# A nanobody against a YodL-like protein

The target is a YodL-like protein from Bacillus coahuilensis, possibly a single domain of it: MWEKVAQKTFFEYELTLYQTEQFGDKKGYQLVHRDTILGSTHDFALEVLYKMLNVQDSIPADYKGRYVSTGDIVQIDEGRKGSTFYRLEVGGWNRINRIHLR

The starting binder is a nanobody, numbered sequentially along its chain: QVQLVESGGGLVQAGGSLRLSCAASGNISLINEWGWYRQTPGSQRELVATINPFVAAGAGNTNYVDSVKGRFTISGDNAKNTVYLQMSSLKPEDTAVYYCNLLVYVIKKNKPEDYWGQGTQVTVSS

The predicted pose of the binder on its target:
Amino acid sequence: MWEKVAQKTFFEYELTLYQTEQFGDKKGYQLVHRDTILGSTHDFALEVLYKMLNVQDSIPADYKGRYVSTGDIVQIDEGRKGSTFYRLEVGGWNRINRIHLR
Amino acid sequence: QVQLVESGGGLVQAGGSLRLSCAASGNISLINEWGWYRQTPGSQRELVATINPFVAAGAGNTNYVDSVKGRFTISGDNAKNTVYLQMSSLKPEDTAVYYCNLLVYVIKKNKPEDYWGQGTQVTVSS
């Protein structure tokens, strides 16, 4: 599904946020949030999610995760194009192999 | 509540140049894209140029309508919440009211929204 604003076409990205039980864990990732974010690039969608879940006024009332921080993993699903995985590291989001989602 | 104010329009002879500016004020969440549009009486508003700060230069971060390619350049300064349109080799056909558009993503609503300026007149005399 796509939406026109100011004559611009947006793509739907399905973002799934995974966190470990405790900050610093290397395994035990669990889904803590899923959302659809409209945008034109992965970098934009990741920035939206980060701001949504790190600014108190924007955090959904039913969100149970920690503030988004280093070690967290986001899956971006683009339907038939498949999924891309990113981990938040010092300096930003880095693309990773799915095998790191343990 | 974002407000956009255009400036830099005016009367210029064919072959001349003008630089339009558009400054955004208010509580700006996440800027997605700037645009310049133009409109003549009796016609629909037409896209002139866009710039997307989340696309690298040289990777298609800008778009132009064919009639202005090579003559107009859009640029942005996100630190100043301002977009520019450098217009060169102006033709009488470029005469129009020019409007800036700012597309933002409103985080609390998880939706894009856009804002429009009031317009600035550009008149190119032969």

The target site includes a helical face bearing F44, V48, K51 and M52, a neighboring strand from D35 to L38, and an N-terminal stretch with K4, V5, K8 and F10. Nothing here comes from experiment: every structure and outcome is a prediction. Each round makes substitutions in the parent, the best design so far.

## CDR3 and its neighbors

What happens with N101→V and Y105→T together? Binder N101 only grazes target A6, while Y105 hydrogen-bonds to the target's L38 backbone and lies against L38, F44 and V48. The predicted loss is large, and the model cannot place the variant reliably. Threonine is probably too short to span strand and helix, though N101→V may contribute.

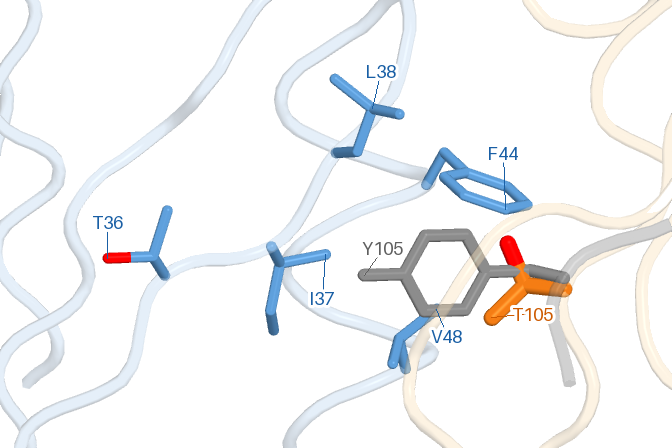
Y105→T near target L38, F44 and V48, with the old side chain gray, the new one orange and target residues blue. These views use one predicted model apiece and draw its polar contacts as dashes; the text follows the consensus of the predictions, so the two can differ.

How does the binder take V55→H, L103→P and I107→T? V55 brushes target T41, L103 rests on K8 and F10, and I107 meets V48, K51 and M52. By the model, it is far less likely to bind, with no dependable pose. Proline could distort CDR3 and threonine offers less hydrophobic surface, but the effects cannot be separated.

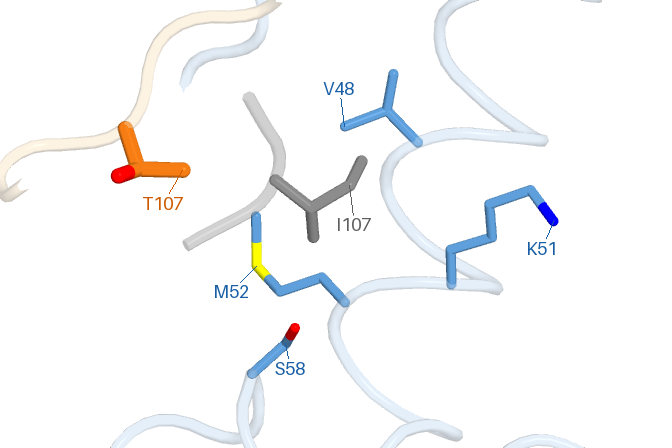
I107→T, overlaid on the parent's pose, near target V48, K51 and M52.

Suppose I107→V comes with D114→Y? I107 sits on the target's helical face, and D114 touches target V5. The pair is predicted to be very damaging, and its placement is uncertain. Valine may underfill one contact, or tyrosine may crowd the other.

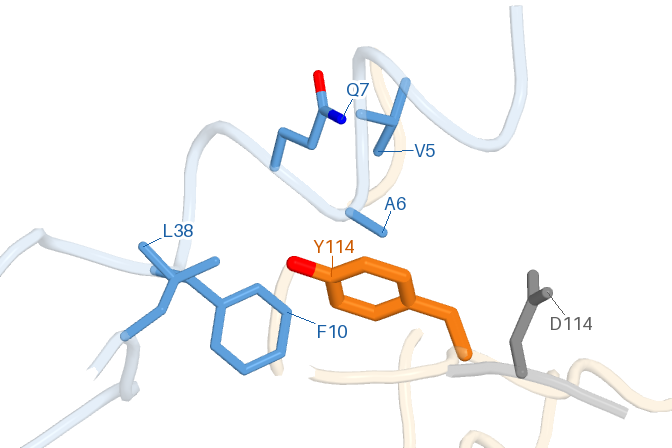
D114→Y beside target V5, A6 and Q7.

What about I28→F, N32→Q and P112→L? I28 has no lasting target contact, N32 leans on target F44, and P112 nestles against V5, F10 and L38. A large predicted loss follows, without a trustworthy structure. Losing proline's rigid ring could loosen CDR3, although either CDR1 substitution might also matter.

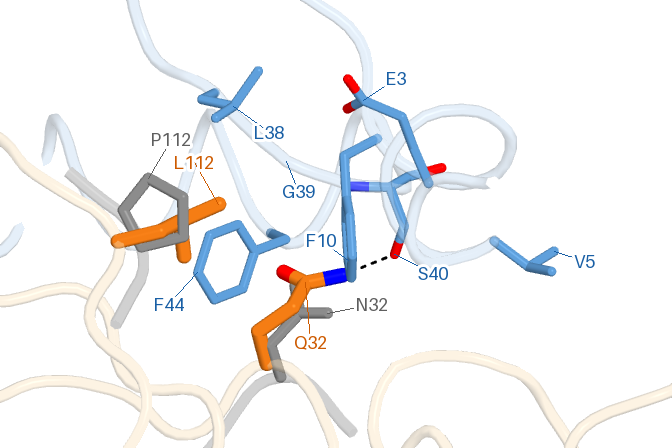
N32→Q and P112→L with target V5, F10, L38 and F44.

Where do I31→M, Y105→R and N110→D lead? I31 skims target F44 and Y105 bridges strand and helix. N110 hydrogen-bonds to target D35 and the T36 backbone, and touches M52. The variant is much less likely to bind, by the model, and finds no clear pose. Plausibly, arginine suits the nonpolar patch poorly and aspartate repels target D35.

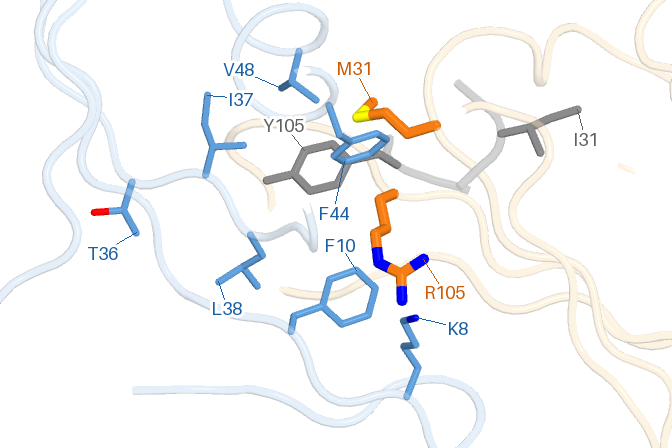
Y105→R and I31→M, overlaid on the parent's pose, near target L38, F44 and V48.

And Y105→M alone, replacing the tyrosine that both covers target L38, F44 and V48 and bonds to the L38 backbone? This is a predicted loss. Methionine keeps the packing but gives up the hydrogen bond. Binder N110 also loses its bond to target D35, while N32 gains one to target S40. Hydrophobic contact alone seems insufficient at 105.

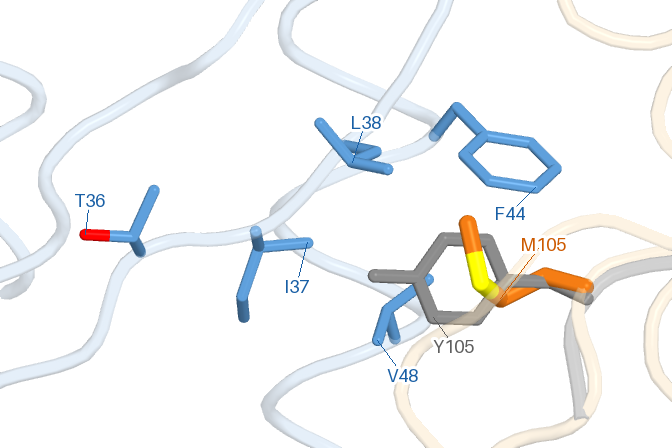
Y105→M among target L38, F44 and V48.

How do E33→G and K108→R fare? E33 forms a salt bridge with target K8, and K108 lies along target D57 and S58. The model predicts damage and leaves the pose unresolved. Glycine removes a charge pair whereas arginine keeps its charge, so position 33 is the likelier cause, though neither is tested alone.

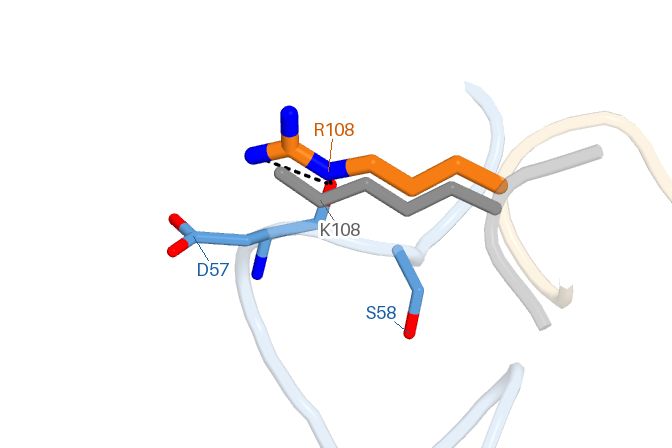
K108→R next to target D57 and S58.

What does one extra methylene do, in N110→Q? The asparagine bonds to target D35 and the T36 backbone. The predicted loss is large, with no convincing arrangement of the complex. Since the amide remains, the likely problem is reach: a longer side chain may overshoot its partners.

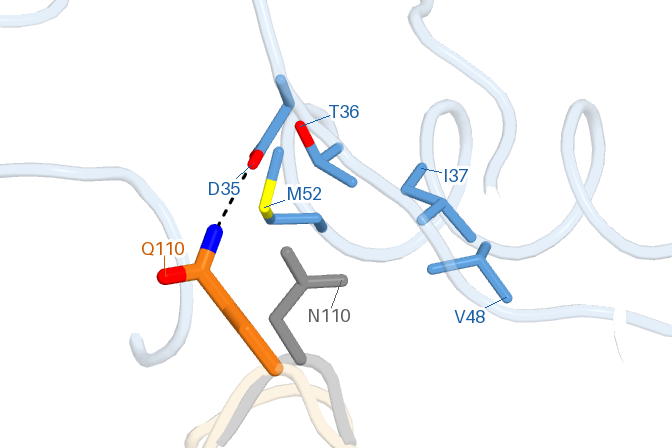
N110→Q near target D35, T36 and M52.

## The helical face and the N-terminal stretch

What follows from L30→V? In CDR1, L30 contacts target F44, E47, V48 and K51. The substitution is predicted to be advantageous, and this variant becomes the parent. Valine keeps F44 and V48, the binder's S29 backbone gains a hydrogen bond to target K51, and N101 reaches target K4, although I107 leaves V48. A smaller side chain may let CDR1 settle closer to the helix.

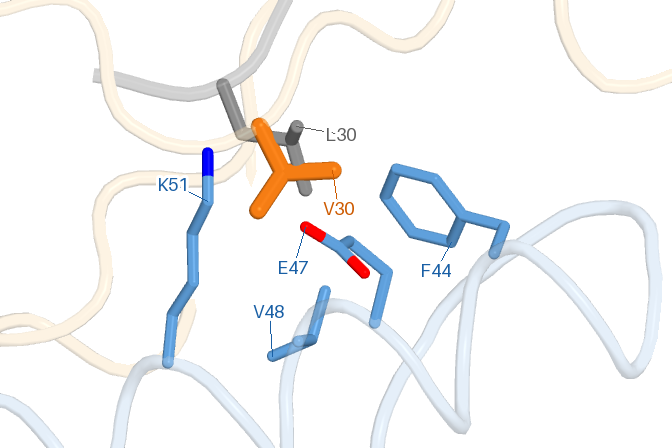
L30→V against target F44, E47, V48 and K51.

How does P112→V compare, given that the proline touches target V5, F10 and L38? By the model, binding becomes far less likely. Valine retains only F10, and binder N101, L103 and K108 lose contact with target K4, F10 and D57, respectively. Such scattered losses suggest that proline shapes the whole loop.

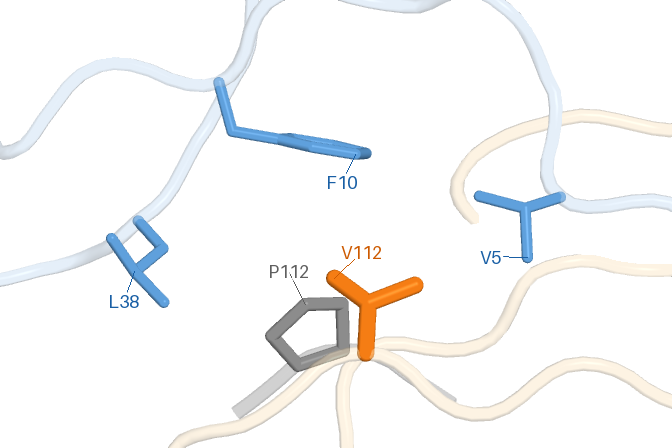
P112→V with target V5, F10 and L38.

What comes of N32→S, shortening the residue that rests on target F44? It is predicted to be highly damaging in this parent, and no reliable pose emerges. The one contact made by N32 does not explain so large an effect.

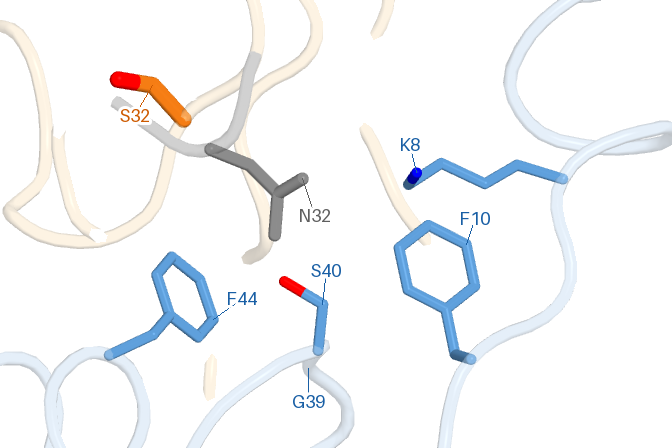
N32→S, overlaid on the parent's pose, near target K8, S40 and F44.

And if N32→M, L103→P and P112→A arrive together? N32 meets target F44, while L103 and P112 cover the area around target F10. The outcome is a large predicted loss, with the binder's position in doubt. Adding one proline and removing another could reshape CDR3, but no single substitution can be blamed.

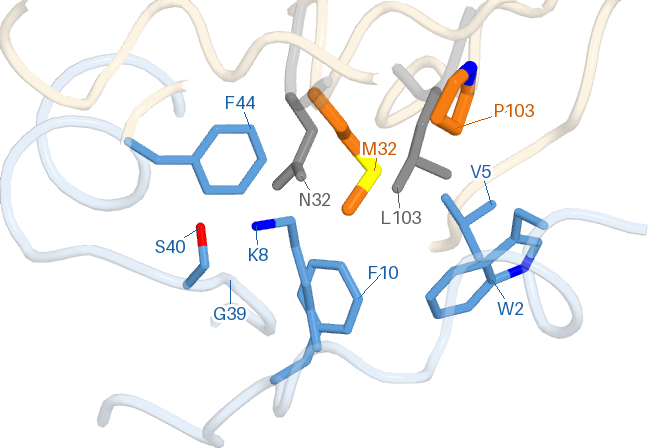
N32→M and L103→P near target K8, F10 and F44.

What is the effect of E33→D? In this parent, E33 forms salt bridges with both target K4 and K8. The model makes the variant much less likely to bind. The pose shifts and aspartate holds only K8. Binder Y37 and N101 come away from target K4, and L103 from F10. In this setting, the shorter acid apparently cannot serve both lysines.

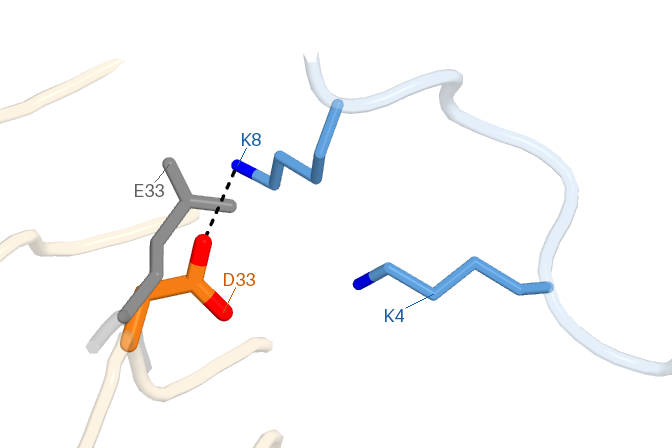
E33→D with target K4 and K8.

What should we expect from V30→R with N110→V? V30 sits on target F44 and V48, and N110 bonds to target D35. Severe damage is predicted, and the model settles on no pose. Either substitution could be responsible: one puts a bulky charge on a hydrophobic patch, and the other removes a hydrogen-bonding amide.

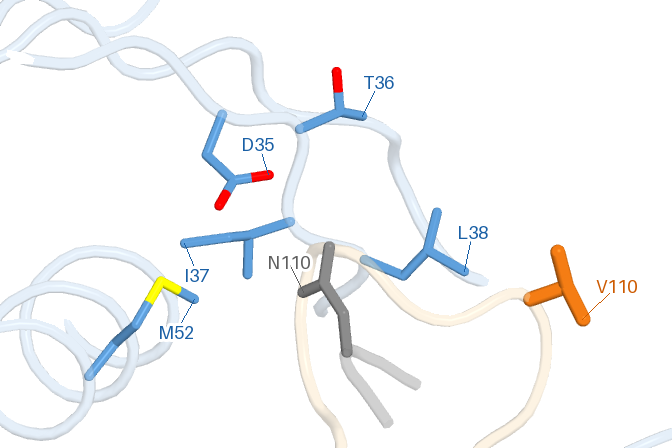
N110→V, overlaid on the parent's pose, near target D35, T36 and M52.

## CDR2 and the flanking loops

What happens when E33→D is paired with N52→D? E33 bridges target K4 and K8, while binder N52 is only just in contact with target S40. The pair brings a predicted gain, and both substitutions pass into the new parent. D33 now reaches both lysines, and N32 gains a hydrogen bond to target K8. N52→D is all that distinguishes this from E33→D alone, yet D52 still only grazes S40. Added negative charge may help position the binder near the lysines.

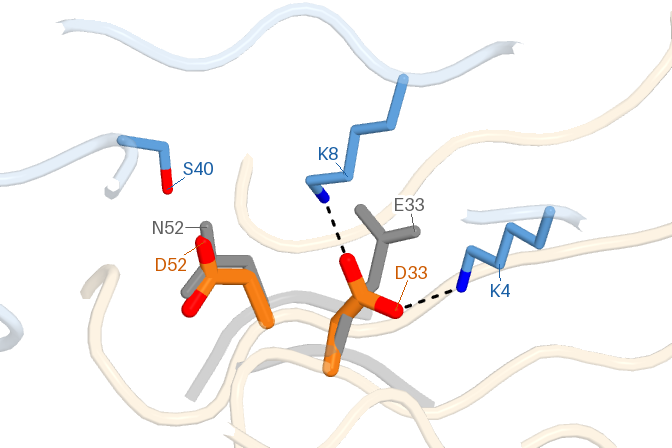
E33→D and N52→D with target K4, K8 and S40.

How do A57→T and I107→L work out? Binder A57 makes no steady target contact, and I107 now touches target K51 and M52. The predicted loss is large. T57 brushes target W93, and L107 keeps only M52. The S29 bond to target K51 disappears, as do the contacts of V30 with target E47 and F54 with target D43. The binder seems to ease off the helix, through either substitution or both.

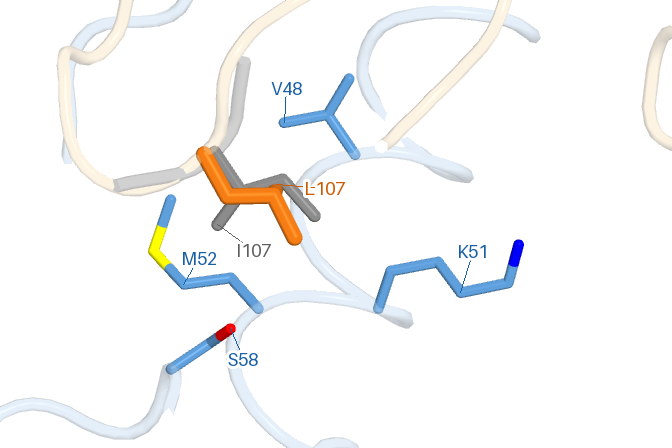
I107→L beside target V48, K51, M52 and S58.

What about N32→S, V106→N and I107→L together? N32 bonds to target K8 and rests on F44, V106 has no persistent target contact, and I107 meets target K51 and M52. This variant is far more likely to bind, by the model, and all three substitutions enter the parent. S32 preserves both contacts, and L107 spreads across target V48, K51, M52 and S58. Binder D33 adds packing on target K8 and K108 on S58, while L103 leaves K8.

N106 still makes no steady contact, so any effect is probably indirect. N32→S and I107→L each appeared in an earlier predicted loss, which suggests that context matters, and none of the three can take the credit alone.

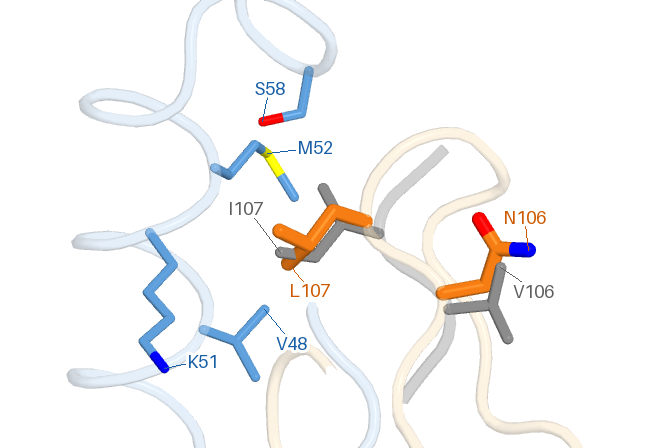
I107→L and V106→N near target V48, K51, M52 and S58.

What does V30→Y do, where valine now contacts target F44, E47 and V48? It is predicted to be very damaging. Tyrosine adds target K51, and binder Y37 picks up target A6 and Q7. However, the hydrogen bonds from S29 to target K51 and from D52 to target S40 are lost, along with F54's contact with target D43. The ring probably pushes CDR1 and CDR2 out of place.

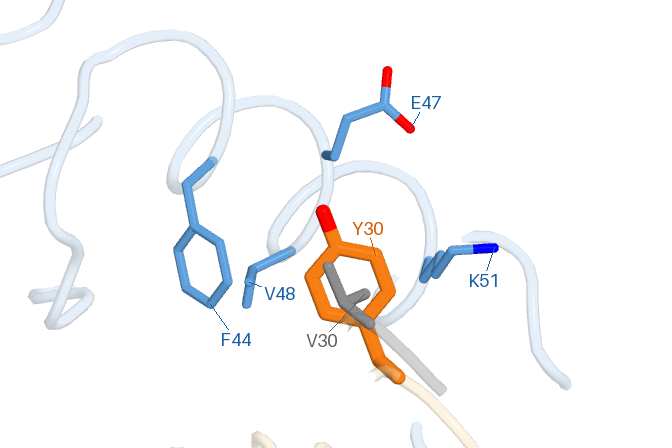
V30→Y against target F44, E47, V48 and K51.

## What this target asks of a binder

The best design carries L30→V, N32→S, E33→D, N52→D, V106→N and I107→L. By the model, it is far more likely to bind than the starting nanobody, and its interface is predicted with confidence: QVQLVESGGGLVQAGGSLRLSCAASGNISVISDWGWYRQTPGSQRELVATIDPFVAAGAGNTNYVDSVKGRFTISGDNAKNTVYLQMSSLKPEDTAVYYCNLLVYNLKKNKPEDYWGQGTQVTVSS

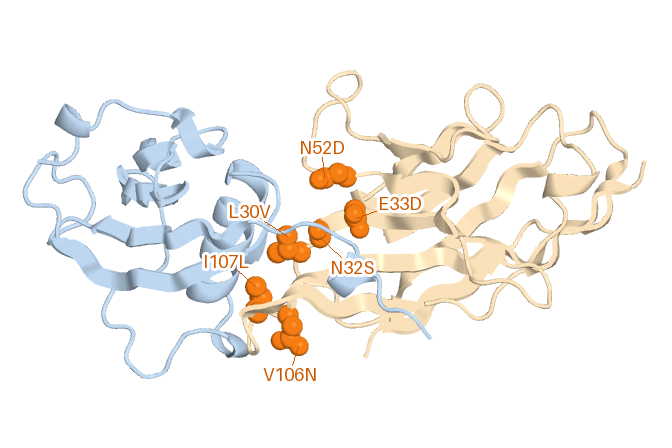
The whole final complex, with the target pale blue, the binder pale orange and side chains that differ from the start as orange spheres.

On the target's helical face, the predictions favor well-fitted hydrophobic side chains. Binder position 30 does best with compact valine against target F44 and V48, and leucine at 107 covers V48, K51 and M52 when accompanied by S32 and N106. Binder F54 adds an aromatic contact with target F44.

Along the target's strand, they favor precise geometry. Binder Y105 combines packing with a bond to the target's L38 backbone, N110 offers a short amide to target D35 and T36, and P112 sets a rigid ring against target F10 and L38. Target K4 and K8 call for an acid at binder position 33, with aspartate favored only alongside D52.

The predictions argue against bulk at 30, against replacing Y105, N110 or P112, and, less conclusively, against proline at 103. They also caution against judging a substitution outside its context, since one that is damaging alone can belong to a better combination.